# Side chains at a nanobody interface with a DUF4242 protein

The starting design was a 125-residue nanobody that could not be placed reliably on its target, a DUF4242 domain-containing protein from Burkholderiales. All structures here were computed rather than measured, and every outcome rests on a model's assessment of the predicted interface.

The target, possibly one domain of a longer protein: MAQQRFVIEREIPGASQMSAEQLRDASRKSNAVLKSMGTDIQWVQSYVAGDKIYCVYNATSESLIREHAQKSGFPANRITPVAAMLDPTTAFNSK

The starting binder: QVQLQESGGGLVQAGGSLRLSCAASGGDFDIYTWGWFRQAPGKEREFVAASRWVGNRTYYADSVRGRFTISRDNAKNTVYLEMNSLKPEDTAVYYCAASDRMAVKAPPPESYDFWGQGTQVTVSS

Structure prediction before any mutation:
Amino acid sequence: MAQQRFVIEREIPGASQMSAEQLRDASRKSNAVLKSMGTDIQWVQSYVAGDKIYCVYNATSESLIREHAQKSGFPANRITPVAAMLDPTTAFNSK
Amino acid sequence: QVQLQESGGGLVQAGGSLRLSCAASGGDFDIYTWGWFRQAPGKEREFVAASRWVGNRTYYADSVRGRFTISRDNAKNTVYLEMNSLKPEDTAVYYCAASDRMAVKAPPPESYDFWGQGTQVTVSS
């Protein structure tokens, strides 16, 4: 099954006040859950901003994103499939 | 699996102090929300205090604010409830509770998945 990219919005009051230690421990918990779930889901990157964490994942289905959230204890308030990825070089694509 | 063990309860005179401890095993203590609840005979279990792991925020029931303090010692995987200026109405079994969910409401007991066995606190007049 082809993997798709998702953006997950997680509403976490006080997210931007998390210490480096707390961020490390949350990351370790996520990685442990992902290890148990196999290769059909991968964490790409996350951004902590305001009272949210914006996570980017690859997965073969949205249900894997929800399963990861439930097992990790992380909220998954909004899960949105990524339609396109842009960067400055996109302006120069020949297509 | 997270396991919780309370200790430090006992008999104390009104105006006195006690410190309850809740030792945790089987989890990552730094990312848990911790709560203390109490239940007097014939009454429903009531919220006492909570420490949210995110933002290090603490919450207290109005009946204990200013008298009780929740704190954590990550090195010992232990959460404490320091109880000062105790009153006879503080008499209850005190329960430690924990949740590993990041965005739980602190006062409702249904937000907590792990519970200790309880420790009796008796405040005599």
């Amino acid at each position: 099954m082809a993997q798709q990219r998702f953006v997950i919005e997680r509403e976490i009051p006080g997210a931007s006040q998390m210490s480096a230690e707390q961020l490390r421990d949350a990351s370790r918990k996520s990685n442990a859950v992902l290890k148990s779930m196999g290769t059909d889901i991968q964490w790409v990157q996350s951004y902590v901003a305001g009272d949210k964490i914006y996570c980017v994942y690859n997965a073969t289905s949205e249900s894997l994103i929800r399963e990861h959230a439930q097992k990790s204890g992380f909220p998954a308030n909004r899960i949105t499939p990524v339609a396109a990825m842009l960067d400055p070089t996109t302006a120069f694509n020949s297509k | 699996q997270v396991q919780l063990q309370e200790s430090g309860g006992g008999l104390v005179q009104a105006g006195g102090s006690l410190r309850l401890s809740c030792a945790a095993s089987g989890g990552d203590f730094d990312i848990y929300t911790w709560g203390w609840f109490r239940q007097a005979p014939g009454k429903e279990r009531e919220f006492v205090a909570a420490s949210r792991w995110v933002g290090n925020r603490t919450y207290y029931a109005d009946s204990v604010r200013g008298r009780f303090t929740i704190s954590r010692d990550n090195a010992k995987n232990t959460v404490y409830l320091e109880m000062n200026s105790l009153k006879p109405e503080d008499t209850a079994v005190y329960y430690c509770a924990a949740s590993d969910r990041m965005a739980v409401k602190a006062p409702p007991p249904e937000s907590y998945d792990f519970w200790g066995q309880g420790t009796q606190v008796t405040v005599s007049s």

Residues are numbered sequentially along each chain, without an antibody numbering scheme. Mutations were always in the binder, and each step was built on and compared with the best design so far.

## Step 1: D30->H and M102->H

Two histidines, D30->H in CDR1 and M102->H in CDR3, were expected to reduce affinity. Neither this variant nor the starting design had a dependable pose, so contacts could not explain the difference. Both mutations were dropped.

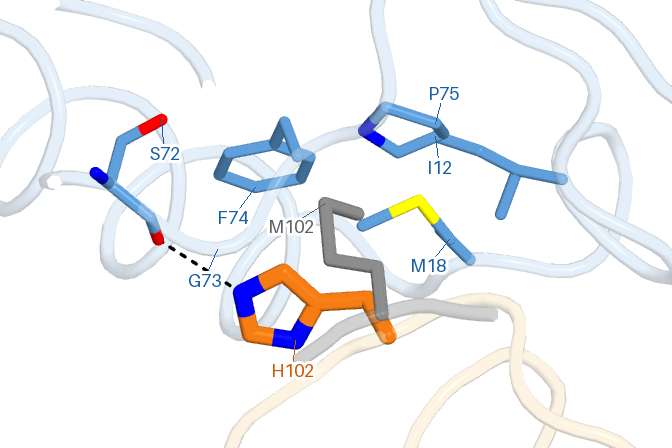
M102->H is shown with the old side chain in gray, the new one in orange, and target residues including I12, F74 and P75 in blue. Only one of the repeated predictions is pictured each time, with dashes for its possible hydrogen bonds; the discussion ignores those that don't recur across predictions.

## Step 2: G55->A and A103->V

Together, G55->A in CDR2 and A103->V in CDR3 were expected to enhance affinity, and both were kept. The binder now had a defined pose, with V103 against target I12 and A55 making no consistent contact. Valine's branched hydrocarbon plausibly suited the isoleucine, although neither mutation was tested alone.

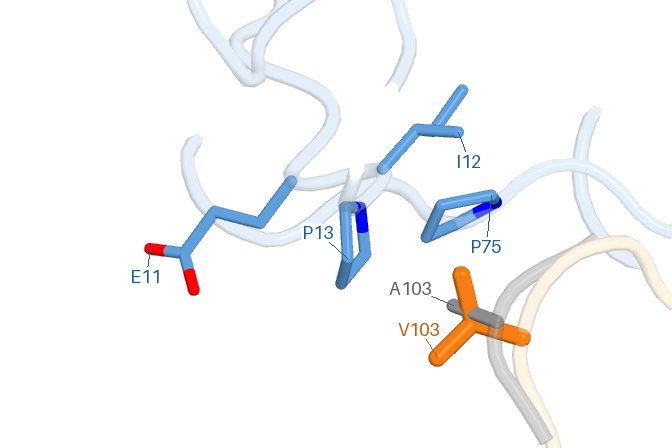
A103->V is shown with target E11, I12, P13 and P75.

## Step 3: D30->S

The CDR1 mutation D30->S was expected to enhance affinity and was carried forward. The aspartate had sat near target D25, whereas serine had no regular partner, so relief of repulsion between two negative charges was a likely explanation. Binder Y32 also gained a hydrogen bond to the backbone of target S72, and binder M102 settled against target P75.

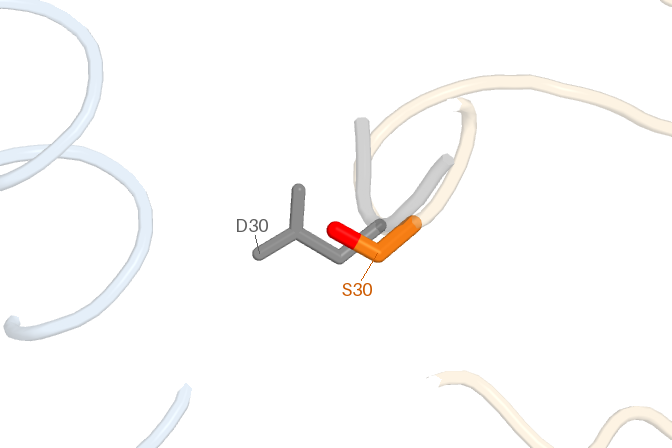
D30->S is shown with the old binder overlaid on the new pose and no target residue near enough to draw.

## Step 4: F29->S and N56->D

Pairing F29->S in CDR1 with N56->D in CDR2 was expected to enhance affinity, so both stayed. Their own contacts did not explain why: position 29 had no lasting contact before or after, and position 56 kept its hydrogen bond to target Q22. Elsewhere, binder A55 gained packing with target Q17, V103 replaced M102 against target P75, and binder I31 left target K29.

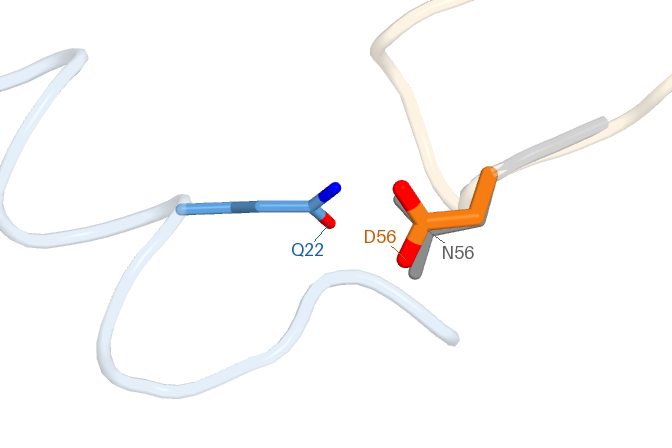
N56->D is shown with target Q22.

## Step 5: S30->K and R52->V

S30->K in CDR1, combined with R52->V in CDR2, was expected to reduce affinity, and the pair was discarded. Serine had only grazed target K29, while lysine formed a salt bridge with target D25. Valine, however, lost the arginine's packing against target P13 and its hydrogen bond to that residue's backbone. The binder shifted, and its V54 and A55 lost contacts with target G14, Q17 and Q22, which may have outweighed the new charge pairing.

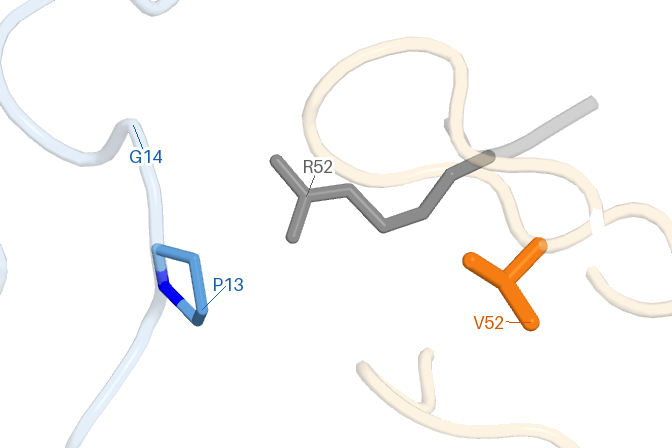
R52->V is shown with target P13 and G14.

## Step 6: Y32->F

Removing one hydroxyl from CDR1 with Y32->F was expected to reduce affinity greatly. The tyrosine had hydrogen-bonded to the backbone of target S72, which a phenylalanine side chain cannot do, and the variant had no reliable pose. The hydroxyl seemed to help position the binder, and tyrosine stayed.

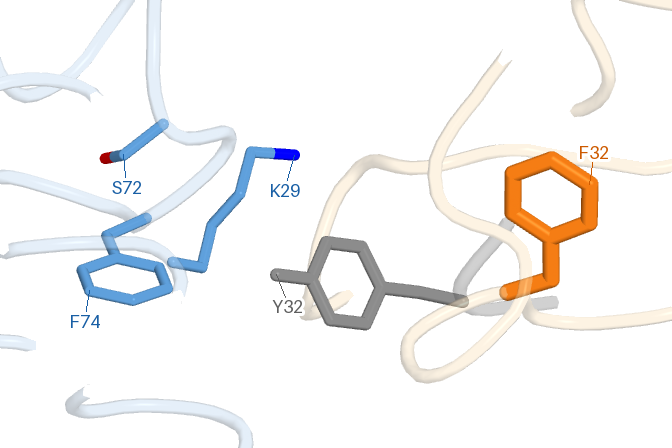
Y32->F is shown with target K29, S72 and F74.

## Step 7: R57->S

In CDR2, R57->S was expected to reduce affinity and was set aside. Arginine had brushed target P13, G14 and Q17, while serine held no contact, and binder R52 also stopped packing against P13. Even a lightly engaged side chain may have supported this edge of the interface.

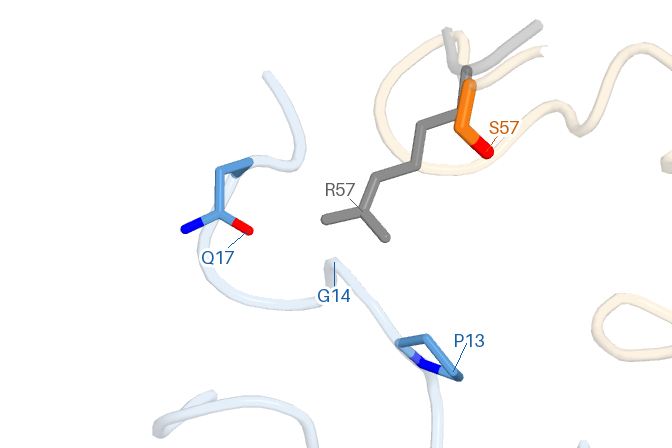
R57->S is shown with target P13, G14 and Q17.

## Step 8: R101->I

The CDR3 mutation R101->I was expected to reduce affinity. Arginine had made a hydrogen bond to the backbone of Q70, in a target helix, whereas the shorter, nonpolar isoleucine merely skimmed target G73. Renewed packing of binder M102 against target P75 apparently did not compensate, and arginine was retained.

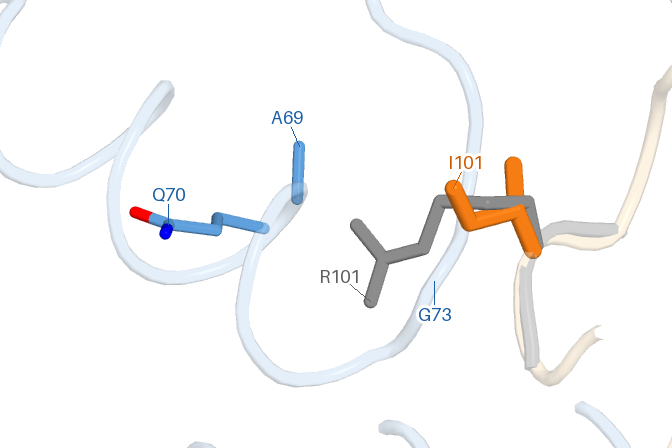
R101->I is shown with target A69, Q70 and G73.

## Step 9: Y32->N and D100->N

Two asparagines, Y32->N in CDR1 and D100->N in CDR3, were expected to reduce affinity sharply, and neither was kept. Position 32 traded its hydrogen bond to the target's S72 backbone for one to K29. Position 100, previously just touching target G73, bonded to the target's Q70 backbone. The cost may have arisen in CDR2, where V54 and A55 lost their hold on target G14, Q17 and Q22.

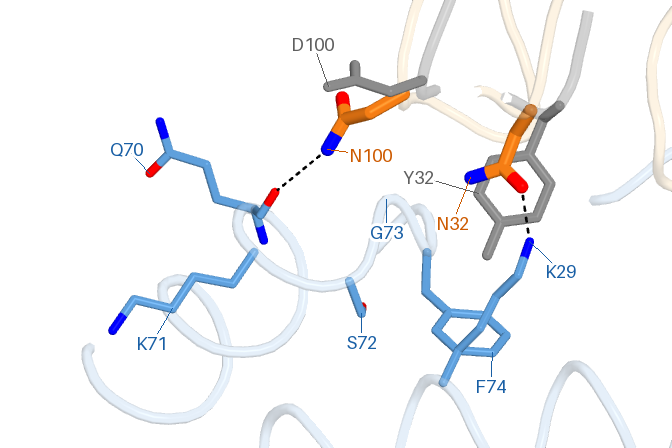
Y32->N and D100->N are shown with target residues including K29, Q70, S72 and G73.

## Step 10: R52->F

R52->F in CDR2 was expected to enhance affinity and joined the best design so far. Phenylalanine gave up the arginine's hydrogen bond and packing at target P13 without finding a stable contact of its own. The benefit was probably indirect, since binder R57 now lay against P13 and binder R101 against target Q70. Valine had lost the same contacts in step 5, so that loss alone was unlikely to explain the earlier result.

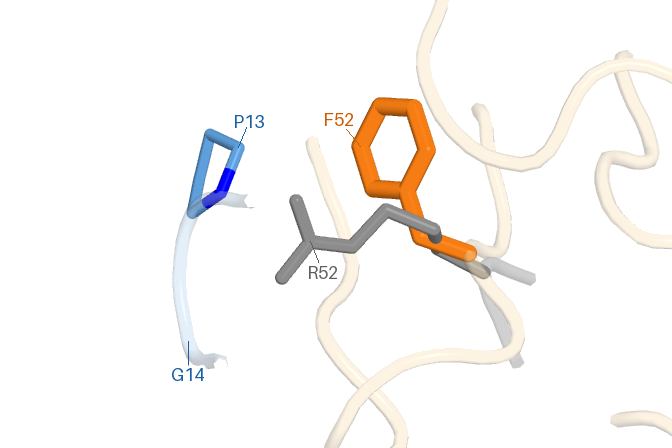
R52->F is shown with target P13 and G14.

## Step 11: R57->E

Reversing a CDR2 charge with R57->E was expected to reduce affinity markedly, and the mutation was dropped. Glutamate lost the packing against target P13. Farther away, binder W53 parted from target D25, and binder R101 from target Q70. With serine also unfavorable here, arginine's reach, and perhaps its charge, appeared useful.

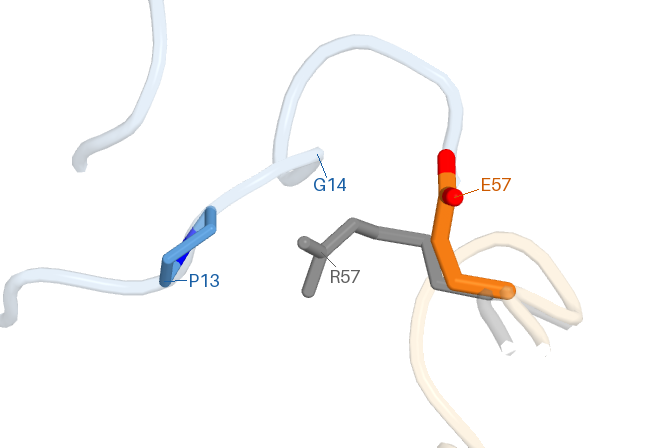
R57->E is shown with target P13 and G14.

## Step 12: W53->N and A55->L

The CDR2 pair W53->N and A55->L was expected to reduce affinity severely and was rejected. Tryptophan had covered target M18, Q22, D25 and A26, alanine had nestled against target G14 and Q17, and both had bonded to Q22 through their backbones. The variant could not be placed with confidence. Losing the broad ring, crowding the alanine's site, or both could have been responsible.

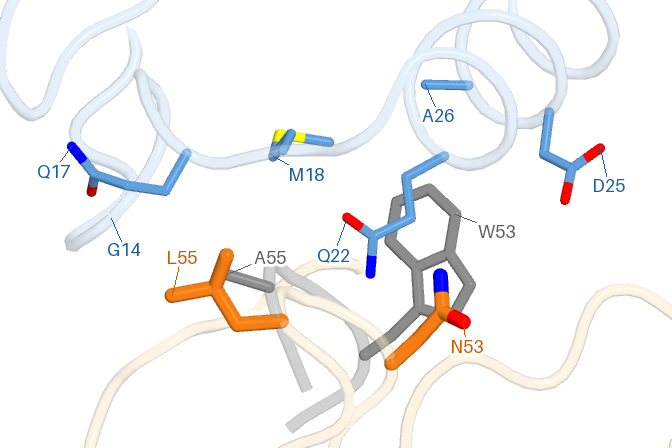
W53->N and A55->L are shown with target G14, Q17, M18, Q22, D25 and A26.

## Step 13: R101->P

Putting proline into CDR3 with R101->P was expected to reduce affinity greatly. Arginine had rested against target Q70 and G73 and bonded to the Q70 backbone, but no trustworthy pose remained with proline. Its ring lacks arginine's reach and hydrogen-bond donors and may also have distorted the loop. The mutation was not kept.

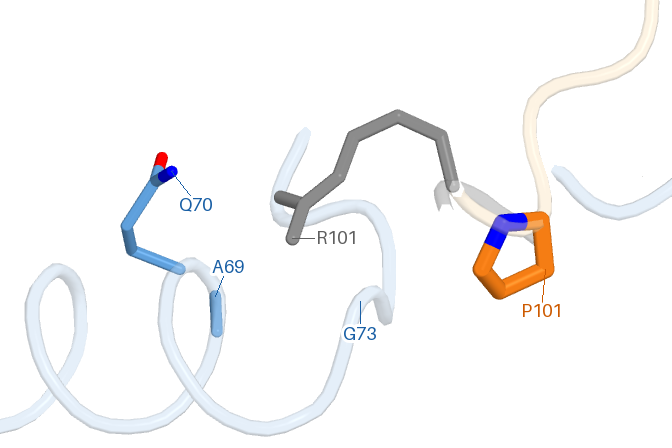
R101->P is overlaid on the earlier design's pose, with target A69, Q70 and G73.

## Step 14: W53->N

On its own, W53->N was expected to reduce affinity steeply, so tryptophan stayed. The backbone hydrogen bond to target Q22 survived, but the packing across target M18, Q22, D25 and A26 vanished, as did hydrogen bonds from binder S30, A55 and R101. A small amide apparently could not replace the large ring, even with alanine left at position 55.

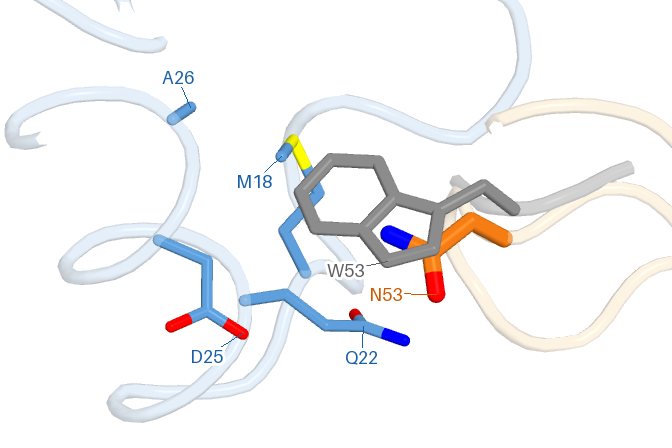
W53->N is shown with target M18, Q22, D25 and A26.

## Step 15: S30->R and Y32->F

Within CDR1, S30->R and Y32->F were expected to reduce affinity by a wide margin, and both were discarded. Position 30 exchanged a hydrogen bond to target K29 for salt bridges with target E21 and D25, but also approached the target's positive R28. Phenylalanine lay against D25, whereas tyrosine had by then only grazed target K29, S72 and F74. As in step 5, new salt bridges came with a displaced binder and lost CDR2 contacts.

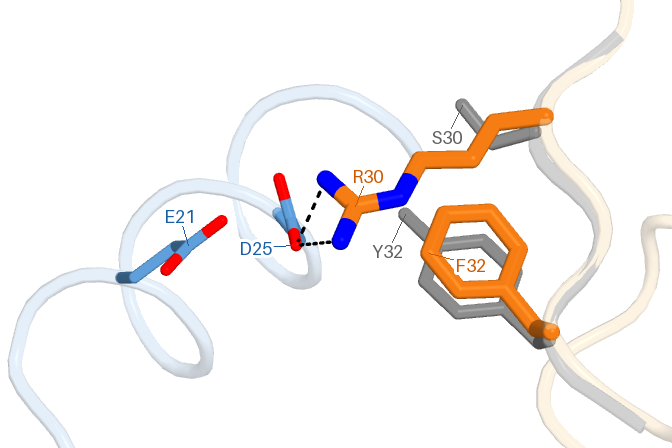
S30->R and Y32->F are shown with target E21 and D25, the old binder overlaid on the new pose.

## Step 16: A55->N

A55->N in CDR2 was expected to reduce affinity strongly and was not adopted. Alanine's packing against target G14 and Q17 and its backbone bond to target Q22 gave way to a hydrogen bond with the target's P13 backbone. The binder moved, pulling V54 off target G14 and M102 off target I12. The site probably had little room for a larger side chain.

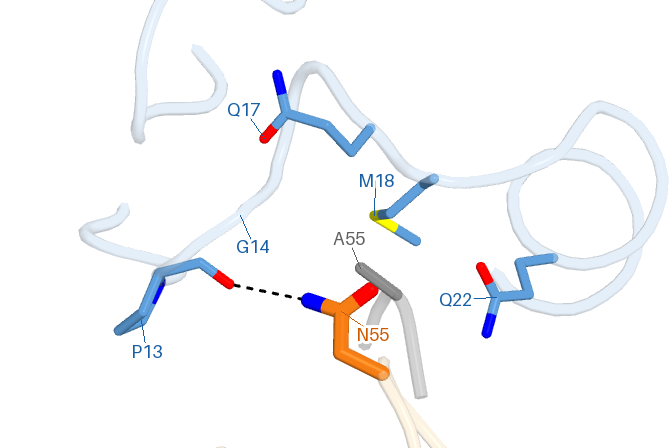
A55->N is shown with target P13, G14, Q17, M18 and Q22.

## Step 17: Y32->K and R101->T

Combining Y32->K in CDR1 with R101->T in CDR3 was expected to reduce affinity heavily. Tyrosine had lightly touched target K29, S72 and F74, and arginine had engaged target Q70 and G73. The variant had no dependable pose, so the effects of the two mutations could not be traced. Neither went forward.

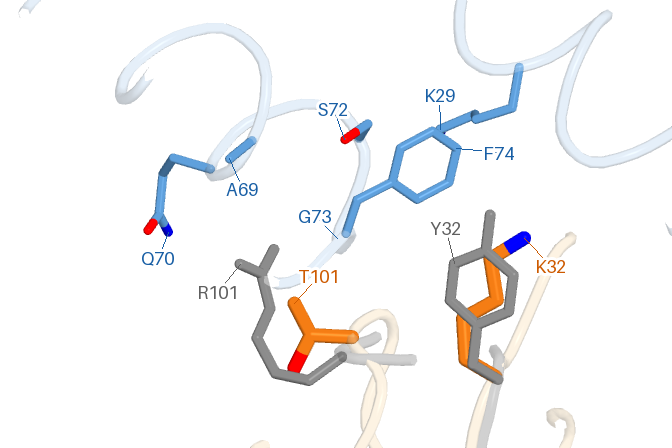
Y32->K and R101->T are overlaid on the earlier design's pose, with target residues including K29, Q70, S72 and G73.

## Step 18: A55->K and D100->E

A55->K in CDR2 and D100->E in CDR3 were together expected to reduce affinity and were left behind. Lysine still met target Q17 but lacked alanine's contacts with target G14 and Q22. Either acid at position 100 only skimmed target G73, yet neighboring R101 lost its hold on target Q70 and G73. Either loop could have accounted for the decline.

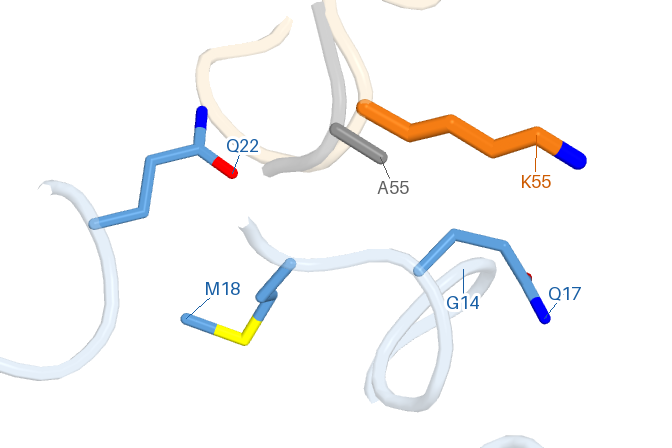
A55->K is shown with target G14, Q17, M18 and Q22.

## Step 19: R57->T and R101->W

Replacing two arginines, by R57->T in CDR2 and R101->W in CDR3, was expected to reduce affinity greatly. The first had contacted target P13 and the second target Q70 and G73, and without them no reliable pose emerged. This agreed with the single mutations at both positions, and the arginines remained.

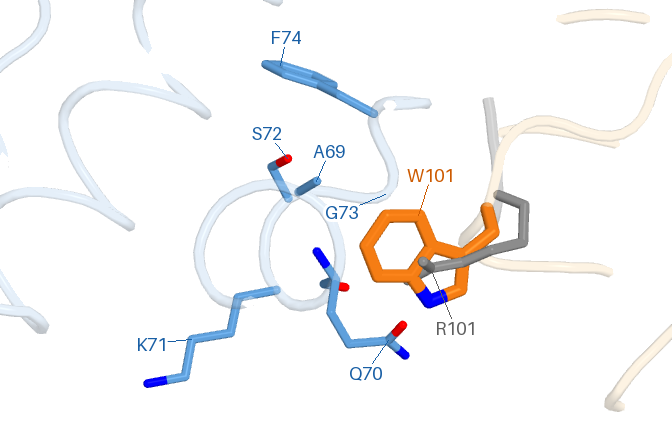
R101->W is overlaid on the earlier design's pose, with target residues A69 through F74.

## What this target wants from a binder

The best design overall came from step 10. It carried F29->S, D30->S, R52->F, G55->A, N56->D and A103->V, which together were expected to enhance affinity greatly over the start, and its interface was predicted with confidence.

The final binder: QVQLQESGGGLVQAGGSLRLSCAASGGDSSIYTWGWFRQAPGKEREFVAASFWVADRTYYADSVRGRFTISRDNAKNTVYLEMNSLKPEDTAVYYCAASDRMVVKAPPPESYDFWGQGTQVTVSS

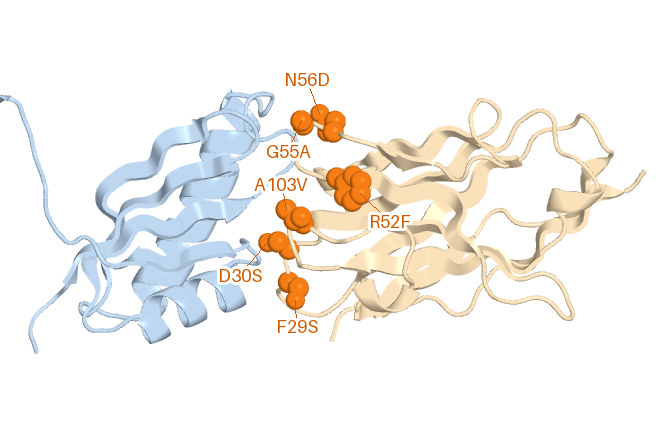
The final complex is shown with the target in pale blue, the binder in pale orange, and side chains that differ from the start as orange spheres.

The predictions favored an interface carried by CDR2 and CDR3. In CDR2, that meant a broad aromatic W53 across target M18, Q22, D25 and A26, a nonpolar V54 against target I12, G14 and M18, and a small A55 beside target G14 and Q17. The backbones of W53 and A55 bonded to target Q22, while the long R57 reached target P13.

In CDR3, they favored arginine at 101, bonded to the target's Q70 backbone, followed by hydrophobic M102 and V103 on the target patch of I12, P13, F74 and P75. M102 also made a backbone-to-backbone hydrogen bond with target G73. Around this core, they preferred a small, neutral S30 bonded to target K29, along with Y32 and F52, which mattered despite little direct contact in the final pose.

The predictions argued against an acid at binder position 30 or 57, anything larger than alanine at 55, and replacing Y32, W53, R57 or R101, although some of that evidence came from paired mutations. New salt bridges or hydrogen bonds brought no predicted gain when CDR2 lost its close fit along the way.